# Swapping side chains in a minibinder against a DUF1579 protein

The target is a DUF1579 domain-containing protein from Rhodospirillales.

Target sequence: MSANDFDFLLGSWDIRHRRLRNRLADDPSCDEFTGYSQIRKSFGGLGNFDESVLHLPGGTYVGVTIRLYDPKSELWSISWVDSRNPAFDVPMVGRFEGGIGRFFCDESFNGRPIRVRFLWSQIAATSARWEQAFSTDGGDSWETNWVMDFTRTAEASQPSSVYETLAVEGVAA

Starting binder sequence: NPYGEVIRYLLEEVEEADNENIFPYLLIGLAFLPYMSDEDLERFLSILERLAERVKDDPEKRSRVERYISIVRRKIERRRSQ

This is the structural model for those sequences.
Amino acid sequence: MSANDFDFLLGSWDIRHRRLRNRLADDPSCDEFTGYSQIRKSFGGLGNFDESVLHLPGGTYVGVTIRLYDPKSELWSISWVDSRNPAFDVPMVGRFEGGIGRFFCDESFNGRPIRVRFLWSQIAATSARWEQAFSTDGGDSWETNWVMDFTRTAEASQPSSVYETLAVEGVAA
Amino acid sequence: NPYGEVIRYLLEEVEEADNENIFPYLLIGLAFLPYMSDEDLERFLSILERLAERVKDDPEKRSRVERYISIVRRKIERRRSQ
């Protein structure tokens, strides 16, 4: 366990997404869409953040994920922030073990208590997989509802539209 | 506050960032406002005020920075009222 556990993720990535339309509904229908992300090491080496663009069927989302290592607990926290409301959601907490990252939080979905899991797996130099799953039974069974397949790009481009979008959304809220 | 050291590093990075790369750090800083000490808030405000001067000839960037200044000033004011 170290502050370098996410170093595989640094740099630029194209992402293919598969996401269930209706979670916890026994409905296999999915949206498929693309996105990209750039991850930079930050916080004095204690973490990283990304700049992520998702081209959802209903529109483009832009956001920041923050990943922080706590040397005392030897755990990572993962939080999402978007420009519309720059405040942390409940962080996902976990660690890597055997090349697989598992991160959890307790949440509510449509008034039901759920457990959320992020899974980082299939980690290689130029590819990685991330999954989100929900459990309604305390982690005994899981419905995967979102898969991201990362493919590293050679280009570390920084589109000005990402920065512009992040800044403008704060005003509208 | 579990974020004290992280906030210190963040504020150092905000001070060092150039005008093209600074805005993700500012968004992150805004997300950390509830966890900043009074000293951290004053430091963040000072950084933003210096940034406003650096980008004064870019109306779009200047406007974004002034908006962030307003947010941080309101946070400081609310704490003084408690």

Every structure and binding outcome here is a computer prediction, not a measurement.

## Round 1: proline 24 to phenylalanine

With proline 24 swapped to phenylalanine, the binder is predicted to bind worse than the starting design, which stays the parent. Pro24, in the binder's second helix, sits against target Phe49, Glu51 and Tyr163. The phenyl ring keeps Glu51 and reaches target Val64 but gives up both aromatic partners, apparently a poor exchange.

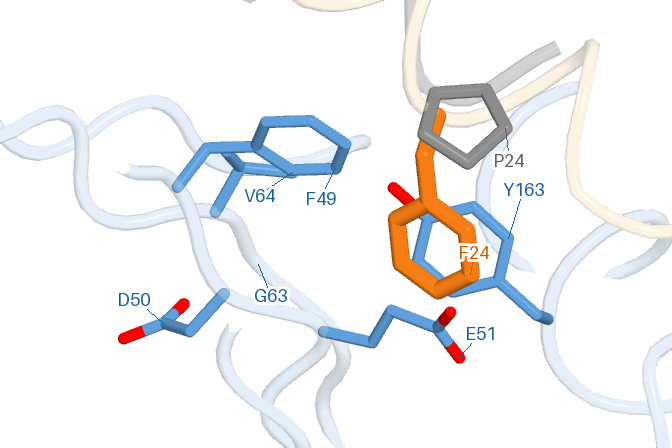
Proline 24 (gray) to phenylalanine (orange), with target residues including Phe49, Glu51, Val64 and Tyr163 in blue. In every panel, a dashed line is a polar contact in that particular model; the description keeps to bonds found in a majority of the models.

## Round 2: glutamate 13 to leucine

Changing glutamate 13 to leucine makes predicted binding far worse, and the swap is dropped. From the binder's first helix, Glu13 hydrogen-bonds to target Ser42 and the backbone of Phe43 and Gly44. Leucine's side chain cannot accept such bonds, and the variant cannot be placed reliably on the target, suggesting that the carboxylate acts as an anchor.

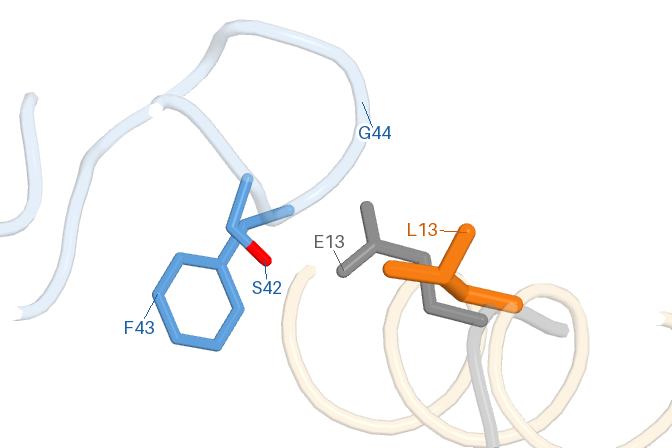
Glutamate 13 to leucine, overlaid on the parent's pose beside target Ser42, Phe43 and Gly44.

## Round 3: leucine 27 to isoleucine, glutamate 60 to arginine

Together, leucine 27 to isoleucine and glutamate 60 to arginine give a design that is predicted to bind better and becomes the parent. In the second helix, position 27 trades target Val81, Ser83 and Pro86 for Tyr163. In the fourth, Arg60 finds no lasting partner, but the swap removes a negative charge near target Glu164, which binder Lys61 now contacts. Relief of repulsion is plausible, though neither swap is tested alone.

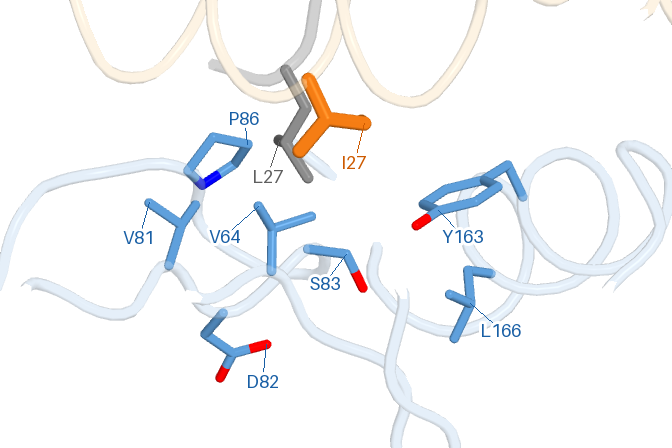
Leucine 27 to isoleucine, among target Val81, Ser83, Pro86 and Tyr163.

## Round 4: phenylalanine 32 to glutamate

The phenylalanine 32 to glutamate variant is predicted to bind far worse, so the parent stands. Phe32, on the binder's second helix, rests against target Phe88, whereas the variant has no dependable placement. Burying a charge beside that ring would probably be costly.

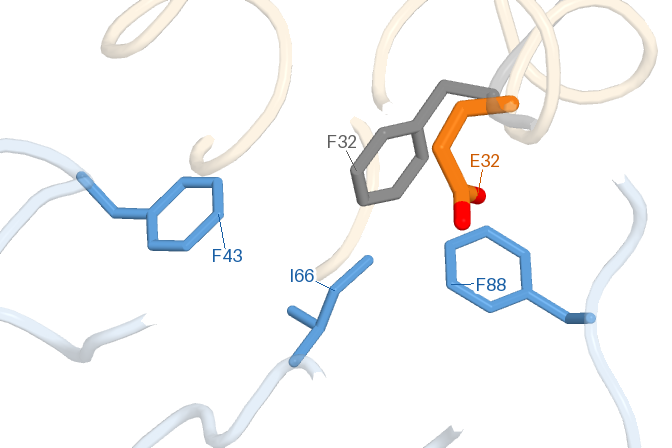
Phenylalanine 32 to glutamate, overlaid on the parent's pose near target Phe43, Ile66 and Phe88.

## Round 5: isoleucine 28 to leucine

Swapping isoleucine 28 to leucine leaves predicted binding about the same, and the parent is retained. Ile28 projects from the binder's second helix onto a hydrophobic patch of target Phe43, Phe49, Val64 and Ile66. Leucine loses Phe43, while binder Ile27 picks up target Val64 and Val81, and binder Asn21 meets target Arg40. The interface seems to absorb the change of shape.

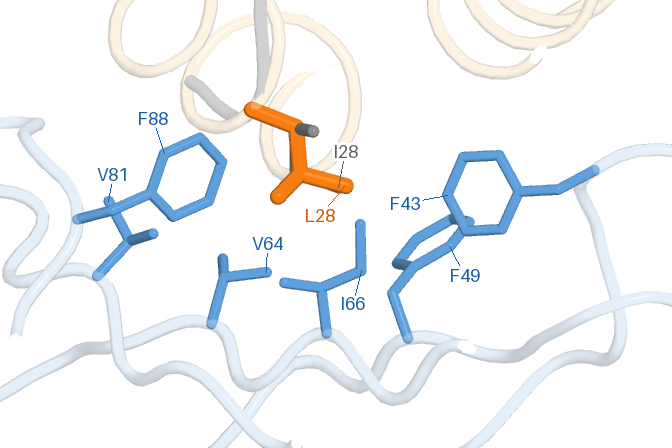
Isoleucine 28 to leucine, with target Phe43, Phe49, Val64 and Ile66.

## Round 6: phenylalanine 32 to isoleucine

Far worse binding is predicted for phenylalanine 32 to isoleucine, which is discarded. Isoleucine still touches target Phe88, but binder Glu13 loses its hydrogen bonds to target Ser42 and the Phe43 backbone. Hydrophobicity alone thus seems insufficient at position 32. The ring may help seat the binder so that those bonds can form.

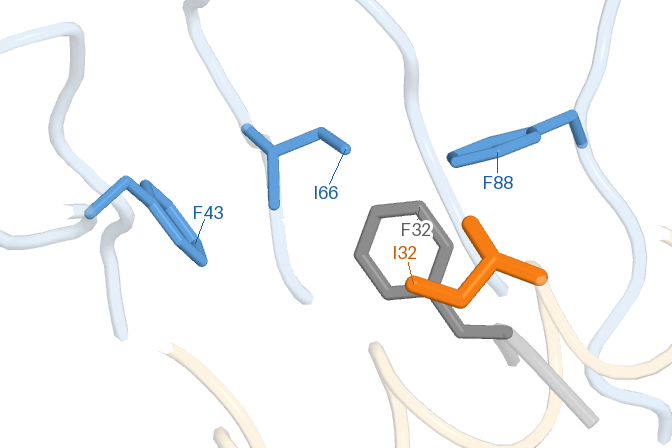
Phenylalanine 32 to isoleucine, beside target Phe43, Ile66 and Phe88.

## Round 7: proline 24 to tyrosine, lysine 61 to histidine

A design combining proline 24 to tyrosine with lysine 61 to histidine is predicted to bind worse, and neither swap is kept. Tyrosine preserves the contacts with target Phe49, Glu51 and Tyr163 and adds a hydrogen bond to Glu51. Histidine only grazes target Glu164, where lysine made fuller contact. The cost could lie there or in the bulk at position 24.

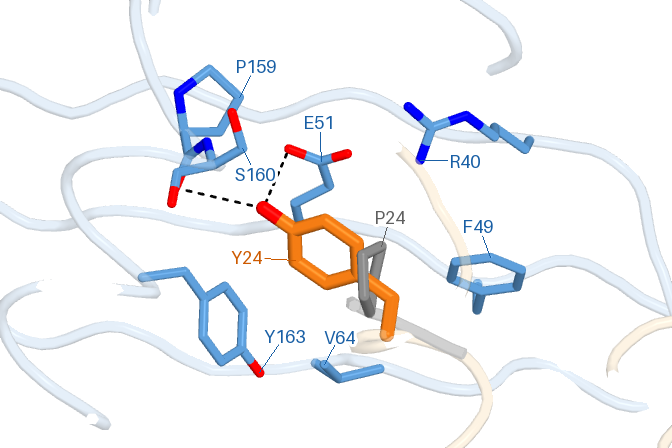
Proline 24 to tyrosine, near target Phe49, Glu51 and Tyr163.

## Round 8: isoleucine 28 to proline, alanine 31 to glycine

Predicted binding falls sharply with isoleucine 28 to proline and alanine 31 to glycine, leaving the parent in place. Proline holds target Phe49 and Val64 but loses Phe43 and Ile66. Glycine scarcely reaches target Val81, Pro86, Ala87 and Phe88, where alanine nestled. Both new residues also tend to destabilize helices, so the binder's second helix may suffer along with its contacts.

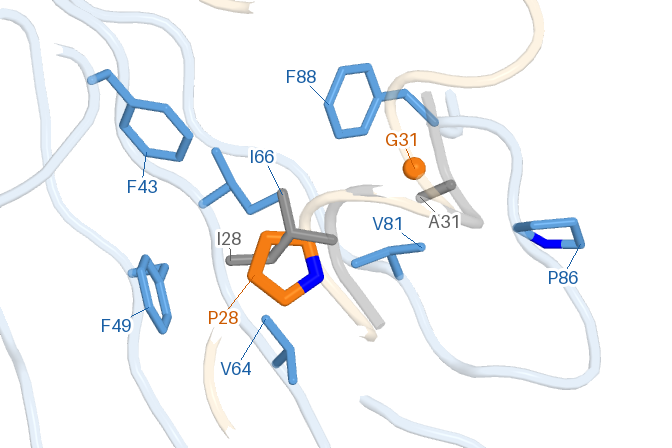
Isoleucine 28 to proline and alanine 31 to glycine, with target Phe43, Phe49, Ile66, Val81 and Phe88.

## Round 9: glutamate 20 to serine, isoleucine 28 to alanine

Glutamate 20 to serine, paired with isoleucine 28 to alanine, is predicted to bind about as well as the parent and is not carried forward. Alanine withdraws from the hydrophobic patch, just brushing target Ile66, but binder Ile27 gains target Val64 and binder Phe32 gains target Phe43 and Ile66. In the binder's loop, Glu20 hardly met target Ser160, whereas Ser20 forms a main-chain hydrogen bond with target Ser161 and touches Glu164. These gains may offset the smaller side chain at 28.

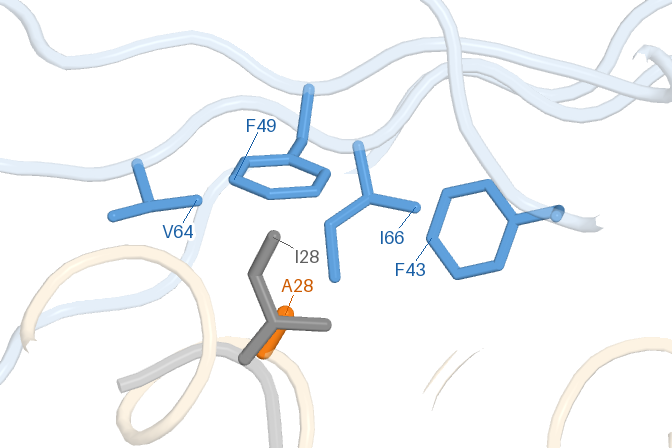
Isoleucine 28 to alanine, facing target Phe43, Phe49, Val64 and Ile66.

## Round 10: glutamate 13 to isoleucine, lysine 61 to histidine

With glutamate 13 to isoleucine and lysine 61 to histidine, the binder is predicted to bind far worse, and both are dropped. Position 13 loses its hydrogen bonds and keeps only a glancing contact with target Ser42, while histidine again skims target Glu164. The leucine result in round 2 points to the missing carboxylate, although histidine may contribute.

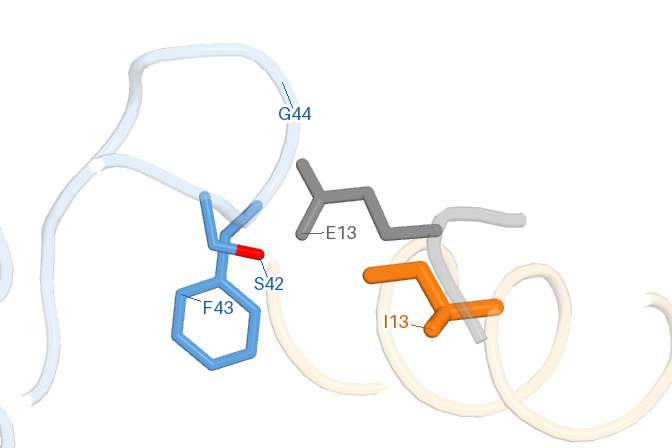
Glutamate 13 to isoleucine, beside target Ser42, Phe43 and Gly44.

## Round 11: tyrosine 3 to alanine

Trimming tyrosine 3 to alanine has little effect on predicted binding, and the parent stays. This first-helix position loses its contact with target Leu68, and binder Lys61 comes away from target Glu164. Neither contact appears essential here.

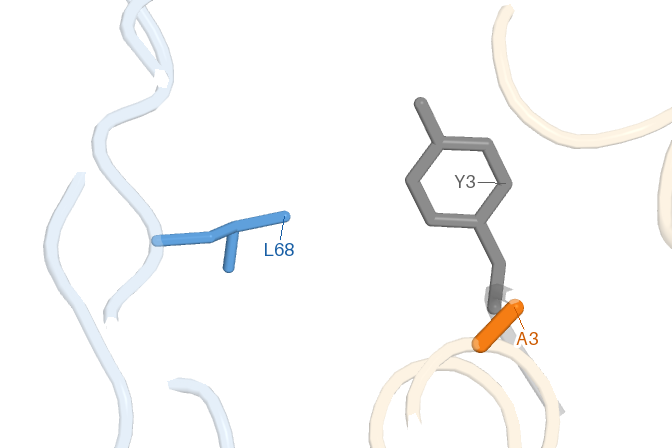
Tyrosine 3 to alanine, next to target Leu68.

## Round 12: arginine 74 to lysine

Predicted binding is essentially unchanged by arginine 74 to lysine, which is not adopted. Neither side chain engages the target consistently from this fourth-helix position, which probably explains the tolerance. Binder Glu20 comes near the like-charged target Glu164 without an evident penalty.

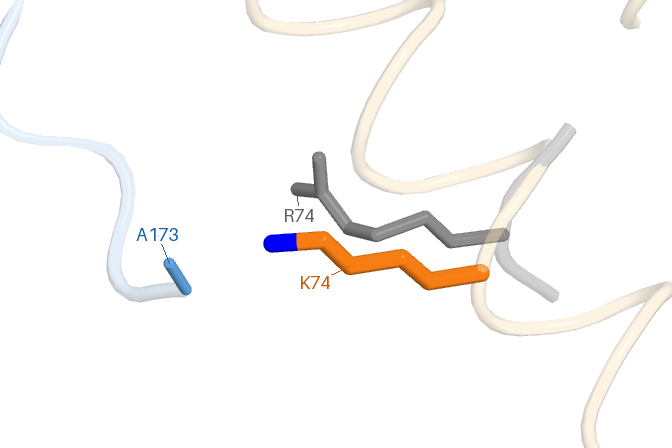
Arginine 74 to lysine, shown with target Ala173.

## Round 13: glutamate 13 to aspartate

The glutamate 13 to aspartate variant is predicted to bind much like the parent, which is kept. The shorter side chain still hydrogen-bonds to target Ser42 and the Phe43 backbone, though no longer to Gly44. Set beside leucine and isoleucine, this suggests that a carboxylate reaching this target loop matters more than its exact length.

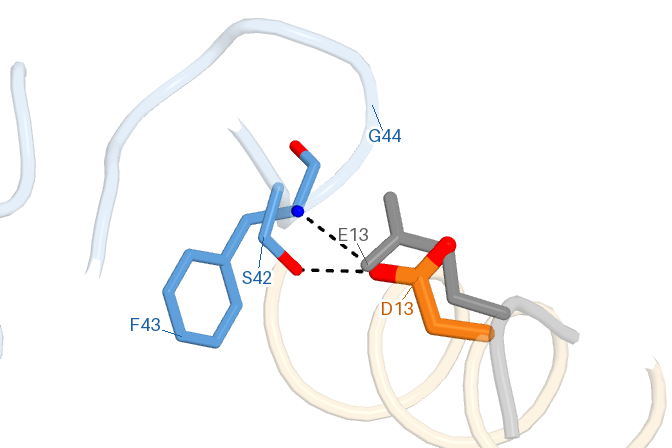
Glutamate 13 to aspartate, with target Ser42, Phe43 and Gly44.

## Round 14: isoleucine 28 to phenylalanine, arginine 74 to isoleucine

Combining isoleucine 28 to phenylalanine with arginine 74 to isoleucine gives far worse predicted binding, and the pair is set aside. The ring touches the same hydrophobic patch that isoleucine did, and position 74 still has no regular partner. Binder Glu13, however, loses its bonds to target Ser42 and Phe43. The larger ring may wedge the binder out of position, though an effect of the other swap cannot be excluded.

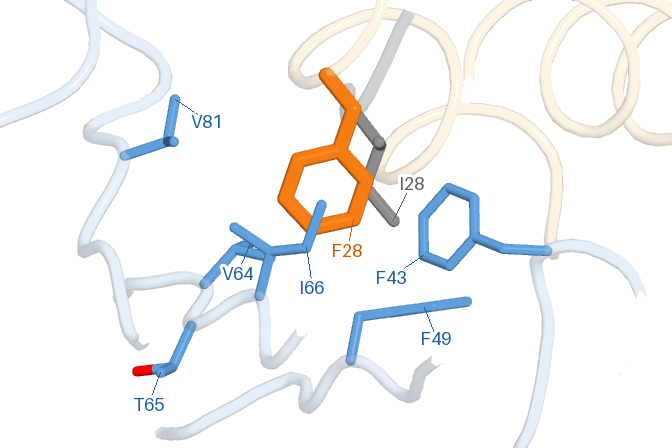
Isoleucine 28 to phenylalanine, among target Phe43, Phe49, Val64 and Ile66.

## Round 15: glutamate 13 to asparagine, glutamate 20 to tyrosine

The binder is predicted to bind far worse after glutamate 13 to asparagine and glutamate 20 to tyrosine, so neither is retained. Asparagine does not maintain the hydrogen bonds to the target's Ser42 loop, tyrosine loses the faint contact with target Ser160, and binder Leu10 leaves target Phe43. The swaps are not separated, but the result fits a need for charge as well as polarity at 13.

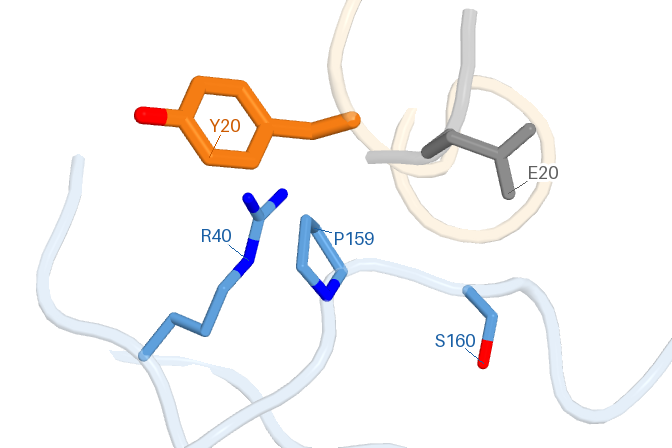
Glutamate 20 to tyrosine, near target Arg40, Pro159 and Ser160.

## Round 16: proline 24 to isoleucine

Swapping proline 24 to isoleucine yields a design predicted to bind better, and it becomes the parent. Isoleucine keeps target Phe49, Glu51 and Tyr163 and adds Val64 and Ser161. The backbones of binder Ile22 and Phe23 now hydrogen-bond to target Glu164, and binder Phe32 reaches target Phe43, although binder Ile28 gives up Val64. A branched aliphatic side chain seems to fill this site more fully than proline, without the bulk of an aromatic ring.

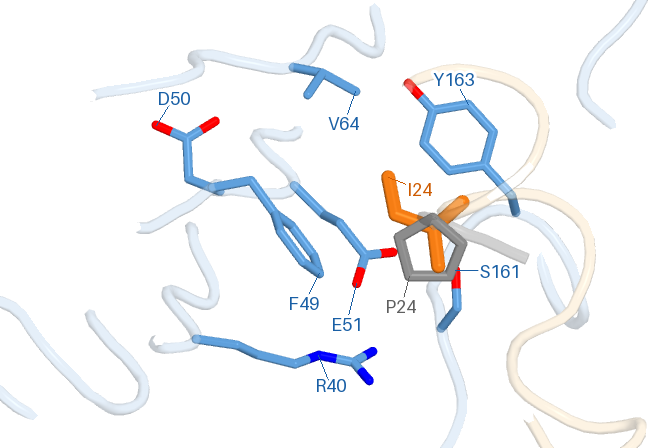
Proline 24 to isoleucine, among target Phe49, Glu51, Val64, Ser161 and Tyr163.

## Round 17: phenylalanine 23 to tyrosine, alanine 31 to arginine

Phenylalanine 23 to tyrosine, together with alanine 31 to arginine, makes predicted binding far worse, and the parent stands. Position 23 trades target Glu164 for Tyr163, while arginine keeps target Val81 but loses Phe88. The whole binder shifts, breaking the backbone bonds to Glu164 and a hydrogen bond from binder Asn21 to target Arg40. A long, charged side chain in alanine's small hydrophobic niche is a likely cause, though it is not isolated.

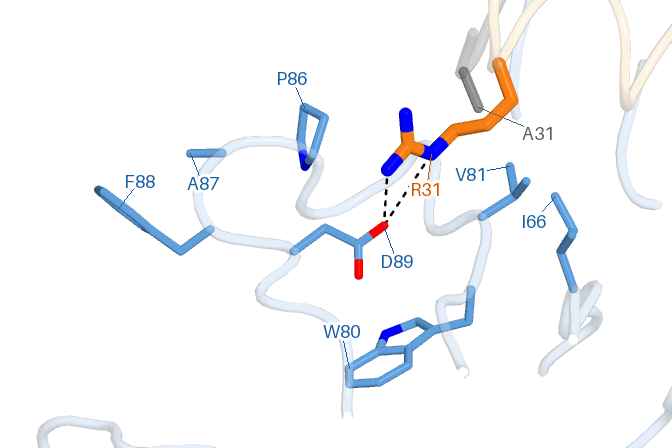
Alanine 31 to arginine, with target Val81, Pro86, Ala87 and Phe88.

## The final design and what the target wants

The best design comes from round 16 and carries proline 24 to isoleucine, leucine 27 to isoleucine and glutamate 60 to arginine. It is predicted to bind far better than the start, with a confidently modelled interface.

Final binder sequence: NPYGEVIRYLLEEVEEADNENIFIYLIIGLAFLPYMSDEDLERFLSILERLAERVKDDPRKRSRVERYISIVRRKIERRRSQ

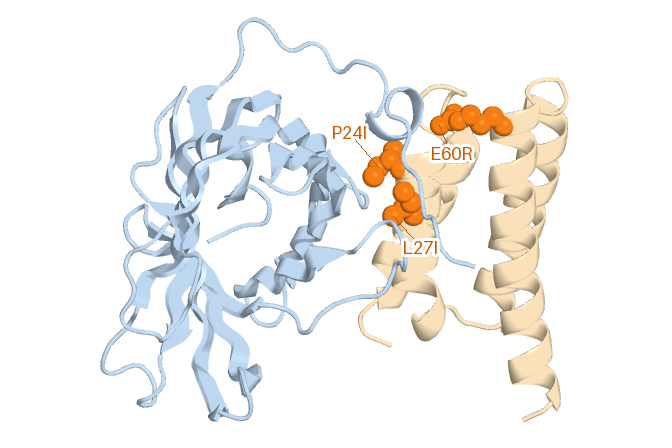
The final complex, with the target pale blue, the binder pale orange and the side chains that differ from the start as orange spheres.

The predictions favor a hydrophobic face on the binder's second helix, with each side chain sized to its site. That means isoleucine at 24 against target Phe49, Val64 and Tyr163, isoleucine or leucine at 28 over target Phe49 and Ile66, and phenylalanine at 32 against target Phe43 and Phe88. Alanine at 28 is tolerated alongside serine at 20. Alanine also seems to suit 31, although its replacements appear only in paired swaps.

Around that face, they favor a carboxylate at binder position 13, either glutamate or aspartate, bonded to target Ser42 and the Phe43 backbone. Target Glu164 appears to provide another anchor, accepting backbone hydrogen bonds from binder residues 22 and 23 and forming a salt bridge with binder Lys61. Isoleucine at 27 and arginine at 60 are favored as a pair, while alanine at 3 and lysine at 74 make little difference.

The predictions argue against removing the carboxylate at 13, replacing the ring at 32 with a charged or smaller side chain, or putting phenylalanine at 24. Paired swaps also caution, less firmly, against tyrosine at 24, proline or phenylalanine at 28, glycine or arginine at 31, and histidine at 61.